Mutating a minibinder against a MarR family regulator

The target was a MarR family DNA-binding transcriptional regulator from Eubacteriales.

Target sequence: MPDISPDDILKMTSVIHRKTQMYLNEETKTLGVTSGQTPFIMIICENGKMVQNQFCEILDMDKSTVAKMMAKLEANGYITRSPNPKDNRSIDVSPTSKSQELYPLLKKIGEEWSLKLTKNLTVSEKTVFVEMLKKVTENAVTM

Starting binder, 63 residues: PISSELIRGFWILMFKIQAETQQIEEDEGKGSEEEKRRRRRRLMRLKIEFVLLLLAMIASSAQ

A model of the two together, with the target as the first chain:
């Protein structure tokens, strides 16, 4: 292999991320959601009813920012909120039918993008990658 | 099929990377140099995690 530097690897990682962000922005725009709203919808539809402050740790956001986003999501019909019956200082967040209908479309966007990124990889190349990862994992386990 | 956990992780990592990038841009010229270096290291770690997650999605499709 000629001259693959660590900087080349990091540069390729950044290109993949930038192109992925551009793709996701375009796809979510056609669905009428922002890319900032999407992870909230994914999380709530996967988990069902959750305590609002759990989003703070999942998304590395402060409480006031999460609360503002939740109010916006509620106003747009994606979630409902109610006081937690076990702790009245906590707020329960639940998905709506609107967010549940959007959820599979958001999943499909992620799946389709991963297929597009990997379309030129052969089954053999994917298999080699898994074999290499297994070997590296084995070395870590036996150290 | 790609698990819903991997797809959710994909969207979460994209969000975290975007949020950290925006924070770095908004804080340009502010804060200590150590805080700036810490945020940039976290951003690079998140990008590496994103690529590893994408590769995990690829590996699960090879099954």
């Amino acid at each position: 292999m000629p001259d693959i530097s660590p900087d080349d690897i990091l540069k390729m990682t950044s290109v993949i991320h930038r192109k992925t962000q551009m793709y996701l922005n375009e796809e979510t725009k056609t669905l009428g959601v922002t890319s900032g709203q999407t992870p909230f919808i994914m999380i709530i539809c996967e988990n069902g009813k959750m305590v609002q402050n759990q989003f703070c740790e999942i998304l590395d956001m402060d409480k006031s920012t999460v609360a503002k986003m939740m109010a916006k999501l509620e106003a747009n019909g994606y979630i409902t909120r109610s006081p937690n019956p076990k702790d009245n200082r906590s707020i329960d967040v639940s998905p709506t039918s609107k967010s549940q209908e959007l959820y599979p479309l958001l999943k499909k966007i992620g799946e389709e993008w991963s297929l597009k990124l990997t379309k030129n990889l052969t089954v053999s190349e994917k298999t080699v990658f898994v074999e290499m990862l297994k070997k590296v994992t084995e070395n870590a386990v036996t150290m | 099929p790609i698990s819903s956990e991997l797809i959710r992780g994909f969207w979460i990592l994209m969000f975290k990377i975007q949020a950290e990038t925006q924070q770095i841009e908004e804080d340009e010229g502010k804060g200590s140099e150590e805080e700036k270096r810490r945020r940039r290291r976290r951003l690079m770690r998140l990008k590496i995690e994103f690529v590893l997650l994408l590769l995990a999605m690829i590996a699960s499709s090879a099954q």

All structures and outcomes here were predicted by computer and have not been tested experimentally.

The first mutant was I7V/R8L. In the binder's first helix, I7 rested against target K107, while R8 lay along target M42, I43 and E46 and formed a salt bridge with E46. The prediction was essentially no change from the starting design, which remained the incumbent. V7 and L8 kept the same neighbors without the salt bridge, suggesting that packing mattered more here than the charge pair.

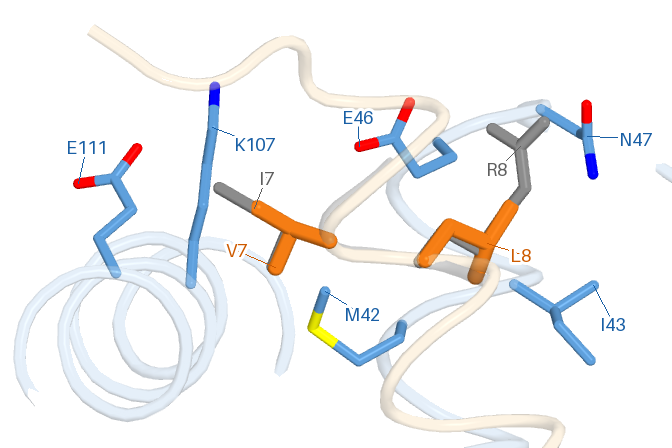
R8L and I7V near target M42, I43, E46 and K107, with old side chains gray, new ones orange and target residues blue. Each close-up shows one of several predicted models, with close polar atoms joined by dashes; some don't hold up in repeat predictions, and the text doesn't count them.

Next came I7Q/M57N. Binder I7 touched target K107, and M57, in the second helix, grazed target G110 and S114. Relative to the incumbent, this mutant was predicted to bind worse. It could not be placed confidently on the target, so there were no new contacts to read. Trading hydrophobic side chains for polar amides may have weakened the packing.

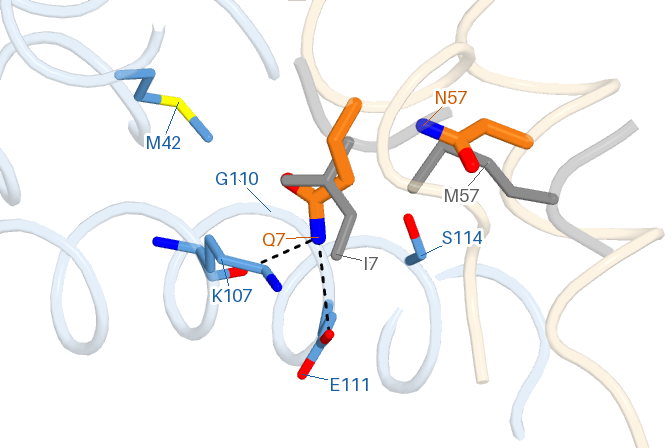
I7Q and M57N near target K107, G110, E111 and S114.

T21R changed a first-helix residue with no consistent target contact. Calculations indicated that it was about neutral toward complex formation, and it was not kept. The arginine only brushed target H17, apparently too little to matter.

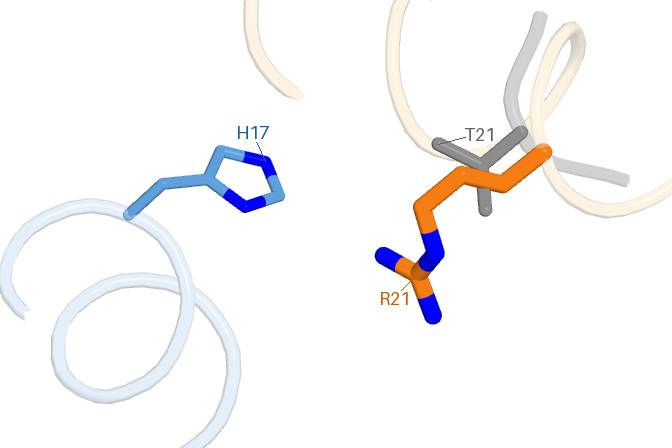
T21R beside target H17.

R42I/L54F altered the second helix, where R42 formed a salt bridge with target D60 and L54 sat against target L117. The variant was predicted to be less able to bind. No reliable bound structure emerged, and either the lost charge pair or the bulkier ring could have been responsible.

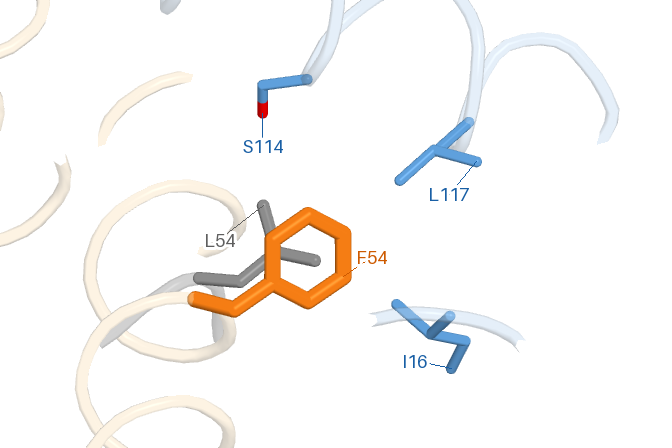
L54F near target I16, S114 and L117.

L55W replaced a second-helix leucine that leaned on target F129. In the model, it rendered the binder less potent. The binding geometry was uncertain, but a plausible reading is that tryptophan was too large for the space.

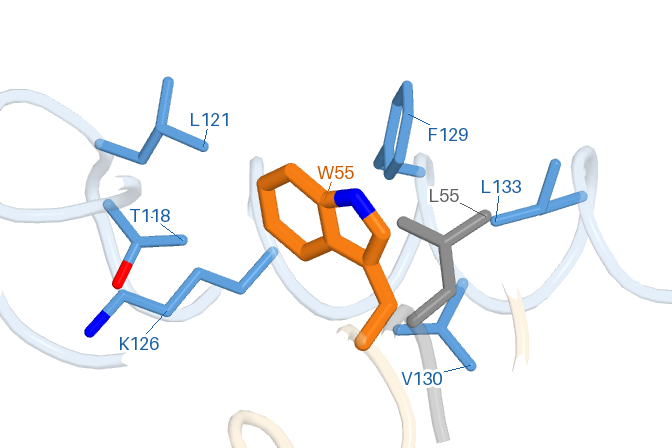
L55W among target L121, K126, F129 and V130.

I7M/I58M changed the binder's I7, next to target K107, and its I58, which nestled among target T118, L121 and K126. Built from the incumbent, this mutant was the weaker predicted binder. It had no dependable placement either. Flexible methionine may have filled one or both sites less well than branched isoleucine.

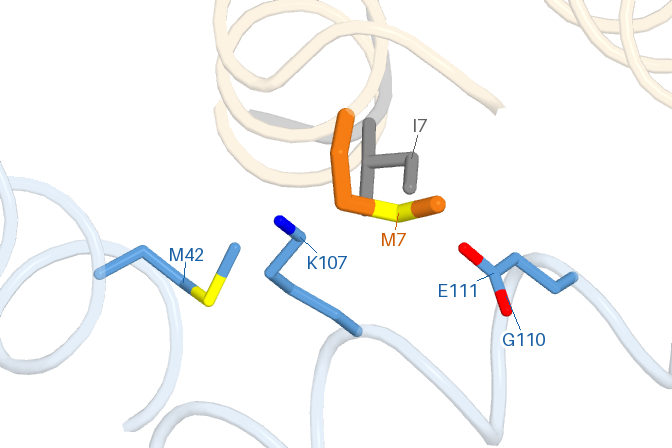
I7M near target M42, K107, G110 and E111.

W11Y changed a first-helix tryptophan that sat among target L24, T28, T38, M42 and I109 and hydrogen-bonded to the backbone of target L106. The prediction was a large improvement, and this became the incumbent. Tyrosine kept the hydrogen bond and most of the neighbors, packing against L106 instead of I109. Binder I7, L54 and M57 gained contacts with target G110, I16 and W113 respectively, although binder F10 lost some of its own. The smaller ring may have let both helices settle more closely.

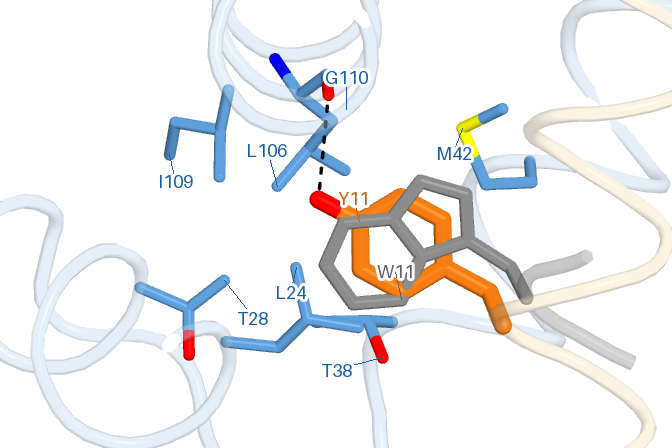
W11Y among target L24, T28, T38, M42, L106 and I109.

A19R/K47E changed one residue in each helix, neither in regular contact with the target. Relative to the incumbent, it was predicted to bind better, and both mutations were carried forward. Binder R19 reached target M61, while E47 still had no steady partner. The longer arginine may have extended the interface, but the two contributions could not be separated.

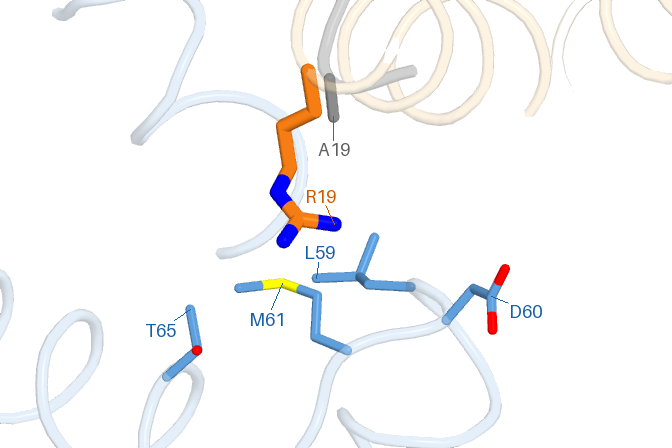
A19R near target L59, D60 and M61.

M14T/I17A/Q18G shortened three first-helix residues. M14 touched target H17 and Q21, its backbone hydrogen-bonding to Q21; I17 touched target H17; and Q18 hydrogen-bonded to target S35. Calculations indicated that the mutant disfavored complex formation, and it was dropped. T14 met target Q21 and L24 and A17 still reached H17, but G18 lost the bond to S35, and binder R19 left target M61. Glycine, which tends to destabilize helices, was a plausible cause.

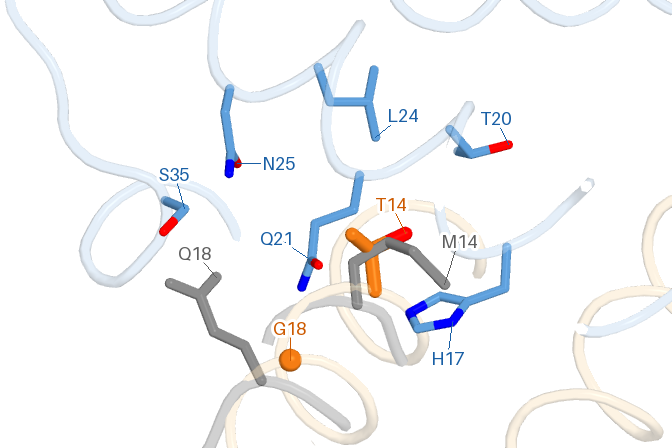
M14T and Q18G near target H17, Q21, L24 and S35.

M14T/I17A/V51L repeated the mutations at the two positions facing target H17 and added one at V51, a second-helix residue touching target T13. This variant was predicted to be better able to bind, and it became the incumbent. T14 lay against target T20 and Q21, while A17 and L51 made only light contact. Binder F10 regained target T20, and the backbone of binder L13 hydrogen-bonded to target H17. Smaller side chains may have let the helix approach more closely, though the reversal from the previous mutant could reflect keeping Q18, adding L51 or both.

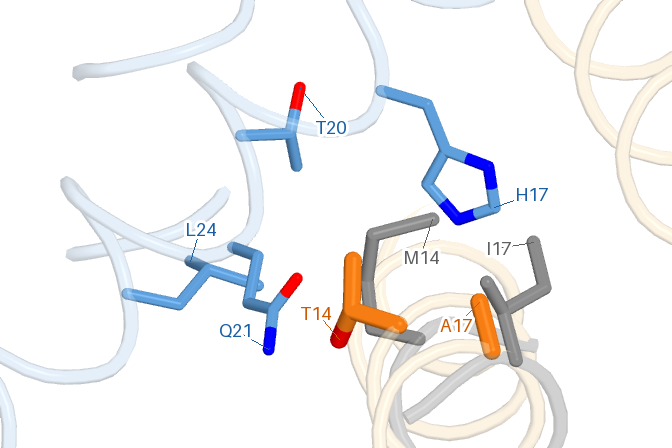
M14T and I17A near target H17, T20 and Q21.

L13Y/T21R changed binder L13, with its backbone bond to target H17, and T21, which had no regular partner. The pair rendered the binder less potent in the model. Y13 lost that bond, and although R21 made its own to H17, it came close to the positively charged target R18. Binder F10 also lost target T20 and W113. Repulsion or disturbed packing could explain the result.

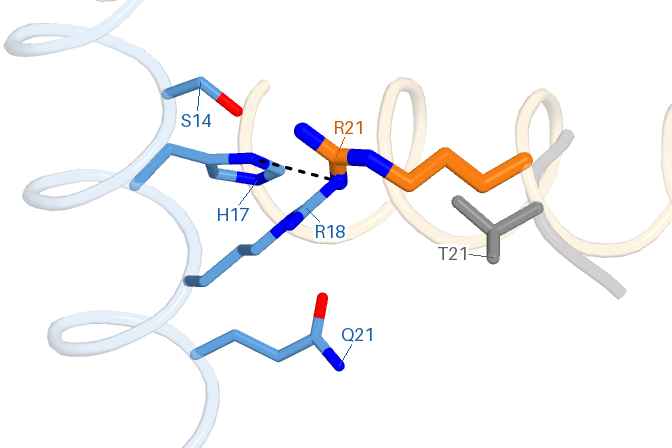
T21R near target H17, R18 and Q21.

T21R/Q23K/S61R changed two first-helix residues without steady contacts, plus S61, which touched target K126 near the binder's end. Compared with the incumbent, it was computed to be the weaker binder. R21 met target R18 and hydrogen-bonded to target Q21, K23 found no partner, and R61 hydrogen-bonded to target T118 but sat near K126. Placing positive charges beside positive target residues may have outweighed the new bonds.

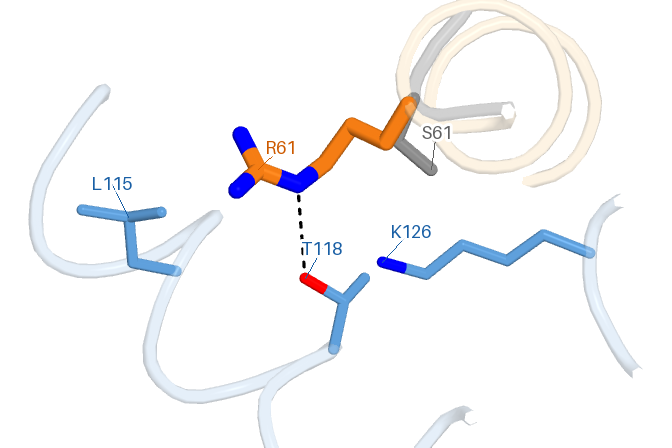
S61R near target L115, T118 and K126.

Q18G/T21R changed binder Q18, now resting on target Q21, along with the unengaged T21. The prediction was a regression from the incumbent. G18 hardly reached Q21, R21 again lay against target R18, and binder F10 lost target T20. Since T21R alone had been neutral, glycine was again a suspect, but that test had used an earlier design.

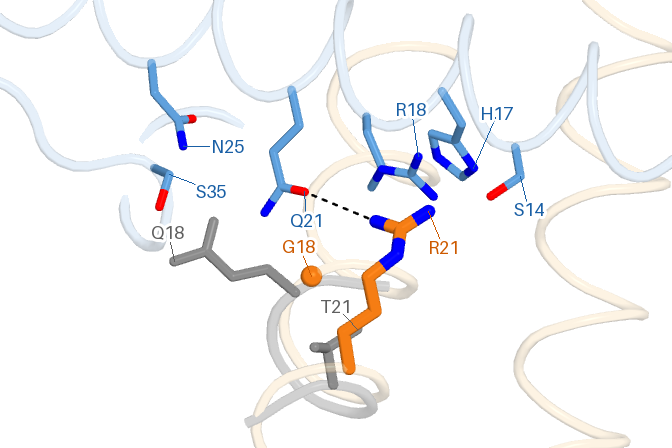
T21R and Q18G near target H17, R18 and Q21.

L13V/L54D changed binder L13, whose backbone bonded to target H17, and L54, which touched target I16. Relative to the incumbent, it was predicted to bind far worse. V13 lost the hydrogen bond, and D54 only skimmed target I16 and L117. A carboxylate beside those hydrophobic residues was likely costly, and valine's poorer fit to a helix may have added to the loss.

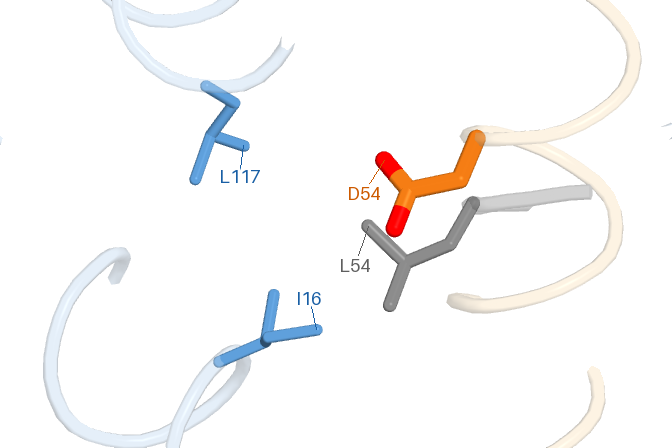
L54D beside target I16 and L117.

R8Y/L13F/L55I changed binder R8, salt-bridged to target E46; L13, bonded to target H17; and L55, against target F129. Calculations indicated that the combination disfavored complex formation. The new residues kept their neighbors, but the salt bridge went, as did contacts from binder F10 to target W113 and binder A59 to target F129. Losing that bridge had been tolerated in I7V/R8L, so the contacts gave no clear explanation.

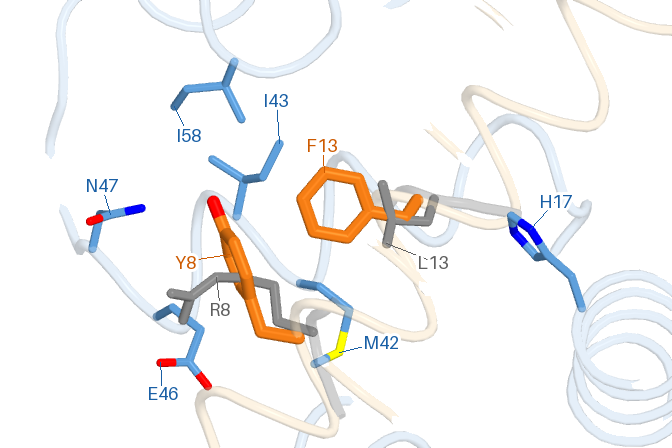
R8Y and L13F near target H17, M42, I43 and E46.

S4N/F50L changed binder S4, which hydrogen-bonded to target E46, and F50, whose ring spanned target I16, H17 and T20 from the second helix. The variant was predicted to be much less able to bind. N4 moved its hydrogen bond to target K107, and L50 retained only H17. Leucine probably could not cover the surface that the ring had.

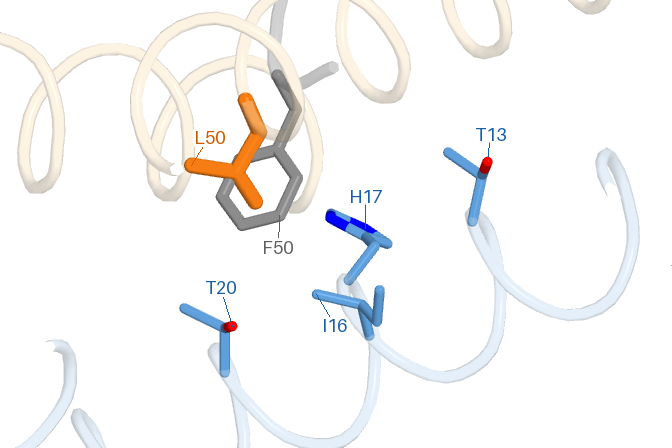
F50L near target I16, H17 and T20.

E47R/F50L changed the same phenylalanine together with binder E47, which by now touched target S14 and hydrogen-bonded to target H17. It rendered the binder far less potent in the model. R47 kept a bond to H17, while L50 again lost target I16 and T20. Two large drops sharing F50L pointed to the ring, although that mutation was never tried alone.

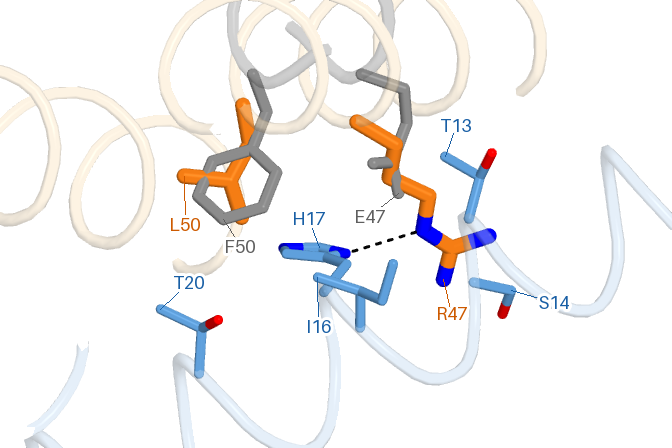
E47R and F50L near target S14, I16, H17 and T20.

I7F/I58N/A59F changed binder I7, against target K107, G110 and E111; I58, against target L121 and F129; and A59, also against F129. Built from the incumbent, it was by far the weaker predicted binder. F7 kept its neighbors, but N58 turned to hydrogen bonds with target S114 and T118, and F59 shifted to target V130. Those bonds probably did not repay the lost hydrophobic packing around F129.

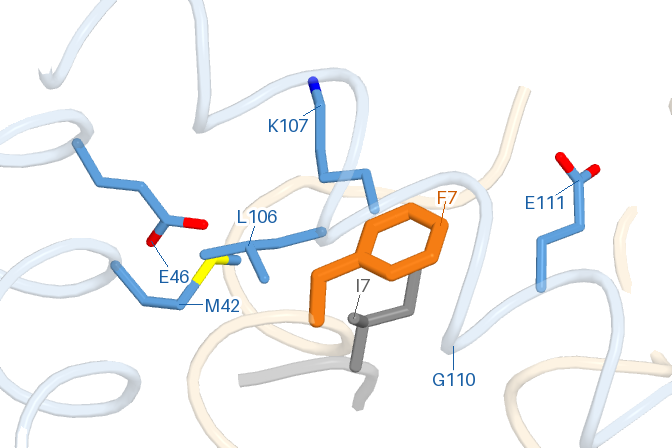
I7F near target K107, G110 and E111.

Y11F removed the hydroxyl from binder Y11, which sat among target L24, T28, T38, M42 and L106 and hydrogen-bonded to the L106 backbone. The prediction was a regression, and the incumbent stayed. F11 kept the same neighbors but could not make the bond, which suggested that this pocket rewarded a hydrogen-bond donor as well as a ring.

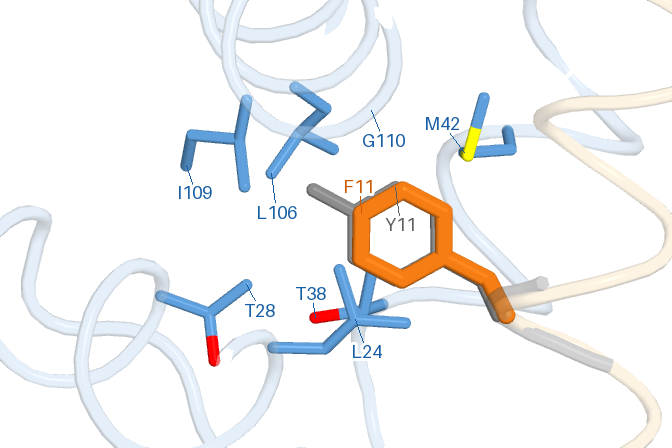
Y11F among target L24, T28, T38, M42 and L106.

The best design overall was the starting binder with W11Y/M14T/I17A/A19R/K47E/V51L. It had a confidently modelled interface and was predicted to bind far better than the start.

Final sequence: PISSELIRGFYILTFKAQRETQQIEEDEGKGSEEEKRRRRRRLMRLEIEFLLLLLAMIASSAQ

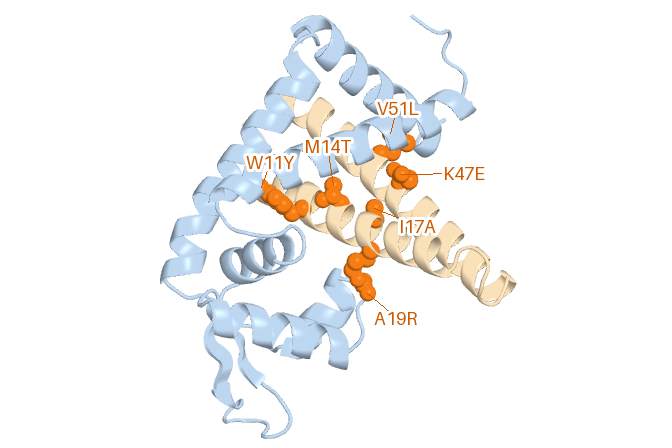
The final complex, with the target pale blue, the binder pale orange and the side chains that differ from the start as orange spheres.

Above all, the predictions favored tyrosine at binder position 11, smaller than tryptophan yet still able to bond to the backbone of target L106. Around it, binder I7, R8, F10, I12 and F15 carried much of the first helix's packing, with F10 against target T20 and W113. Small residues at 14 and 17, arginine at 19, glutamate at 47 and leucine at 51 were favored too, though only in combinations.

On the second helix, the predictions favored an aromatic ring at 50 over target I16, H17 and T20, leucine at 54 beside target I16, and aliphatic residues at 55, 58 and 59 around target F129. They argued against tryptophan at 55 and, less directly because other mutations came along, against polar residues at 54 or 58, glycine at 18, replacing L13, and extra positive charge near target R18 or K126.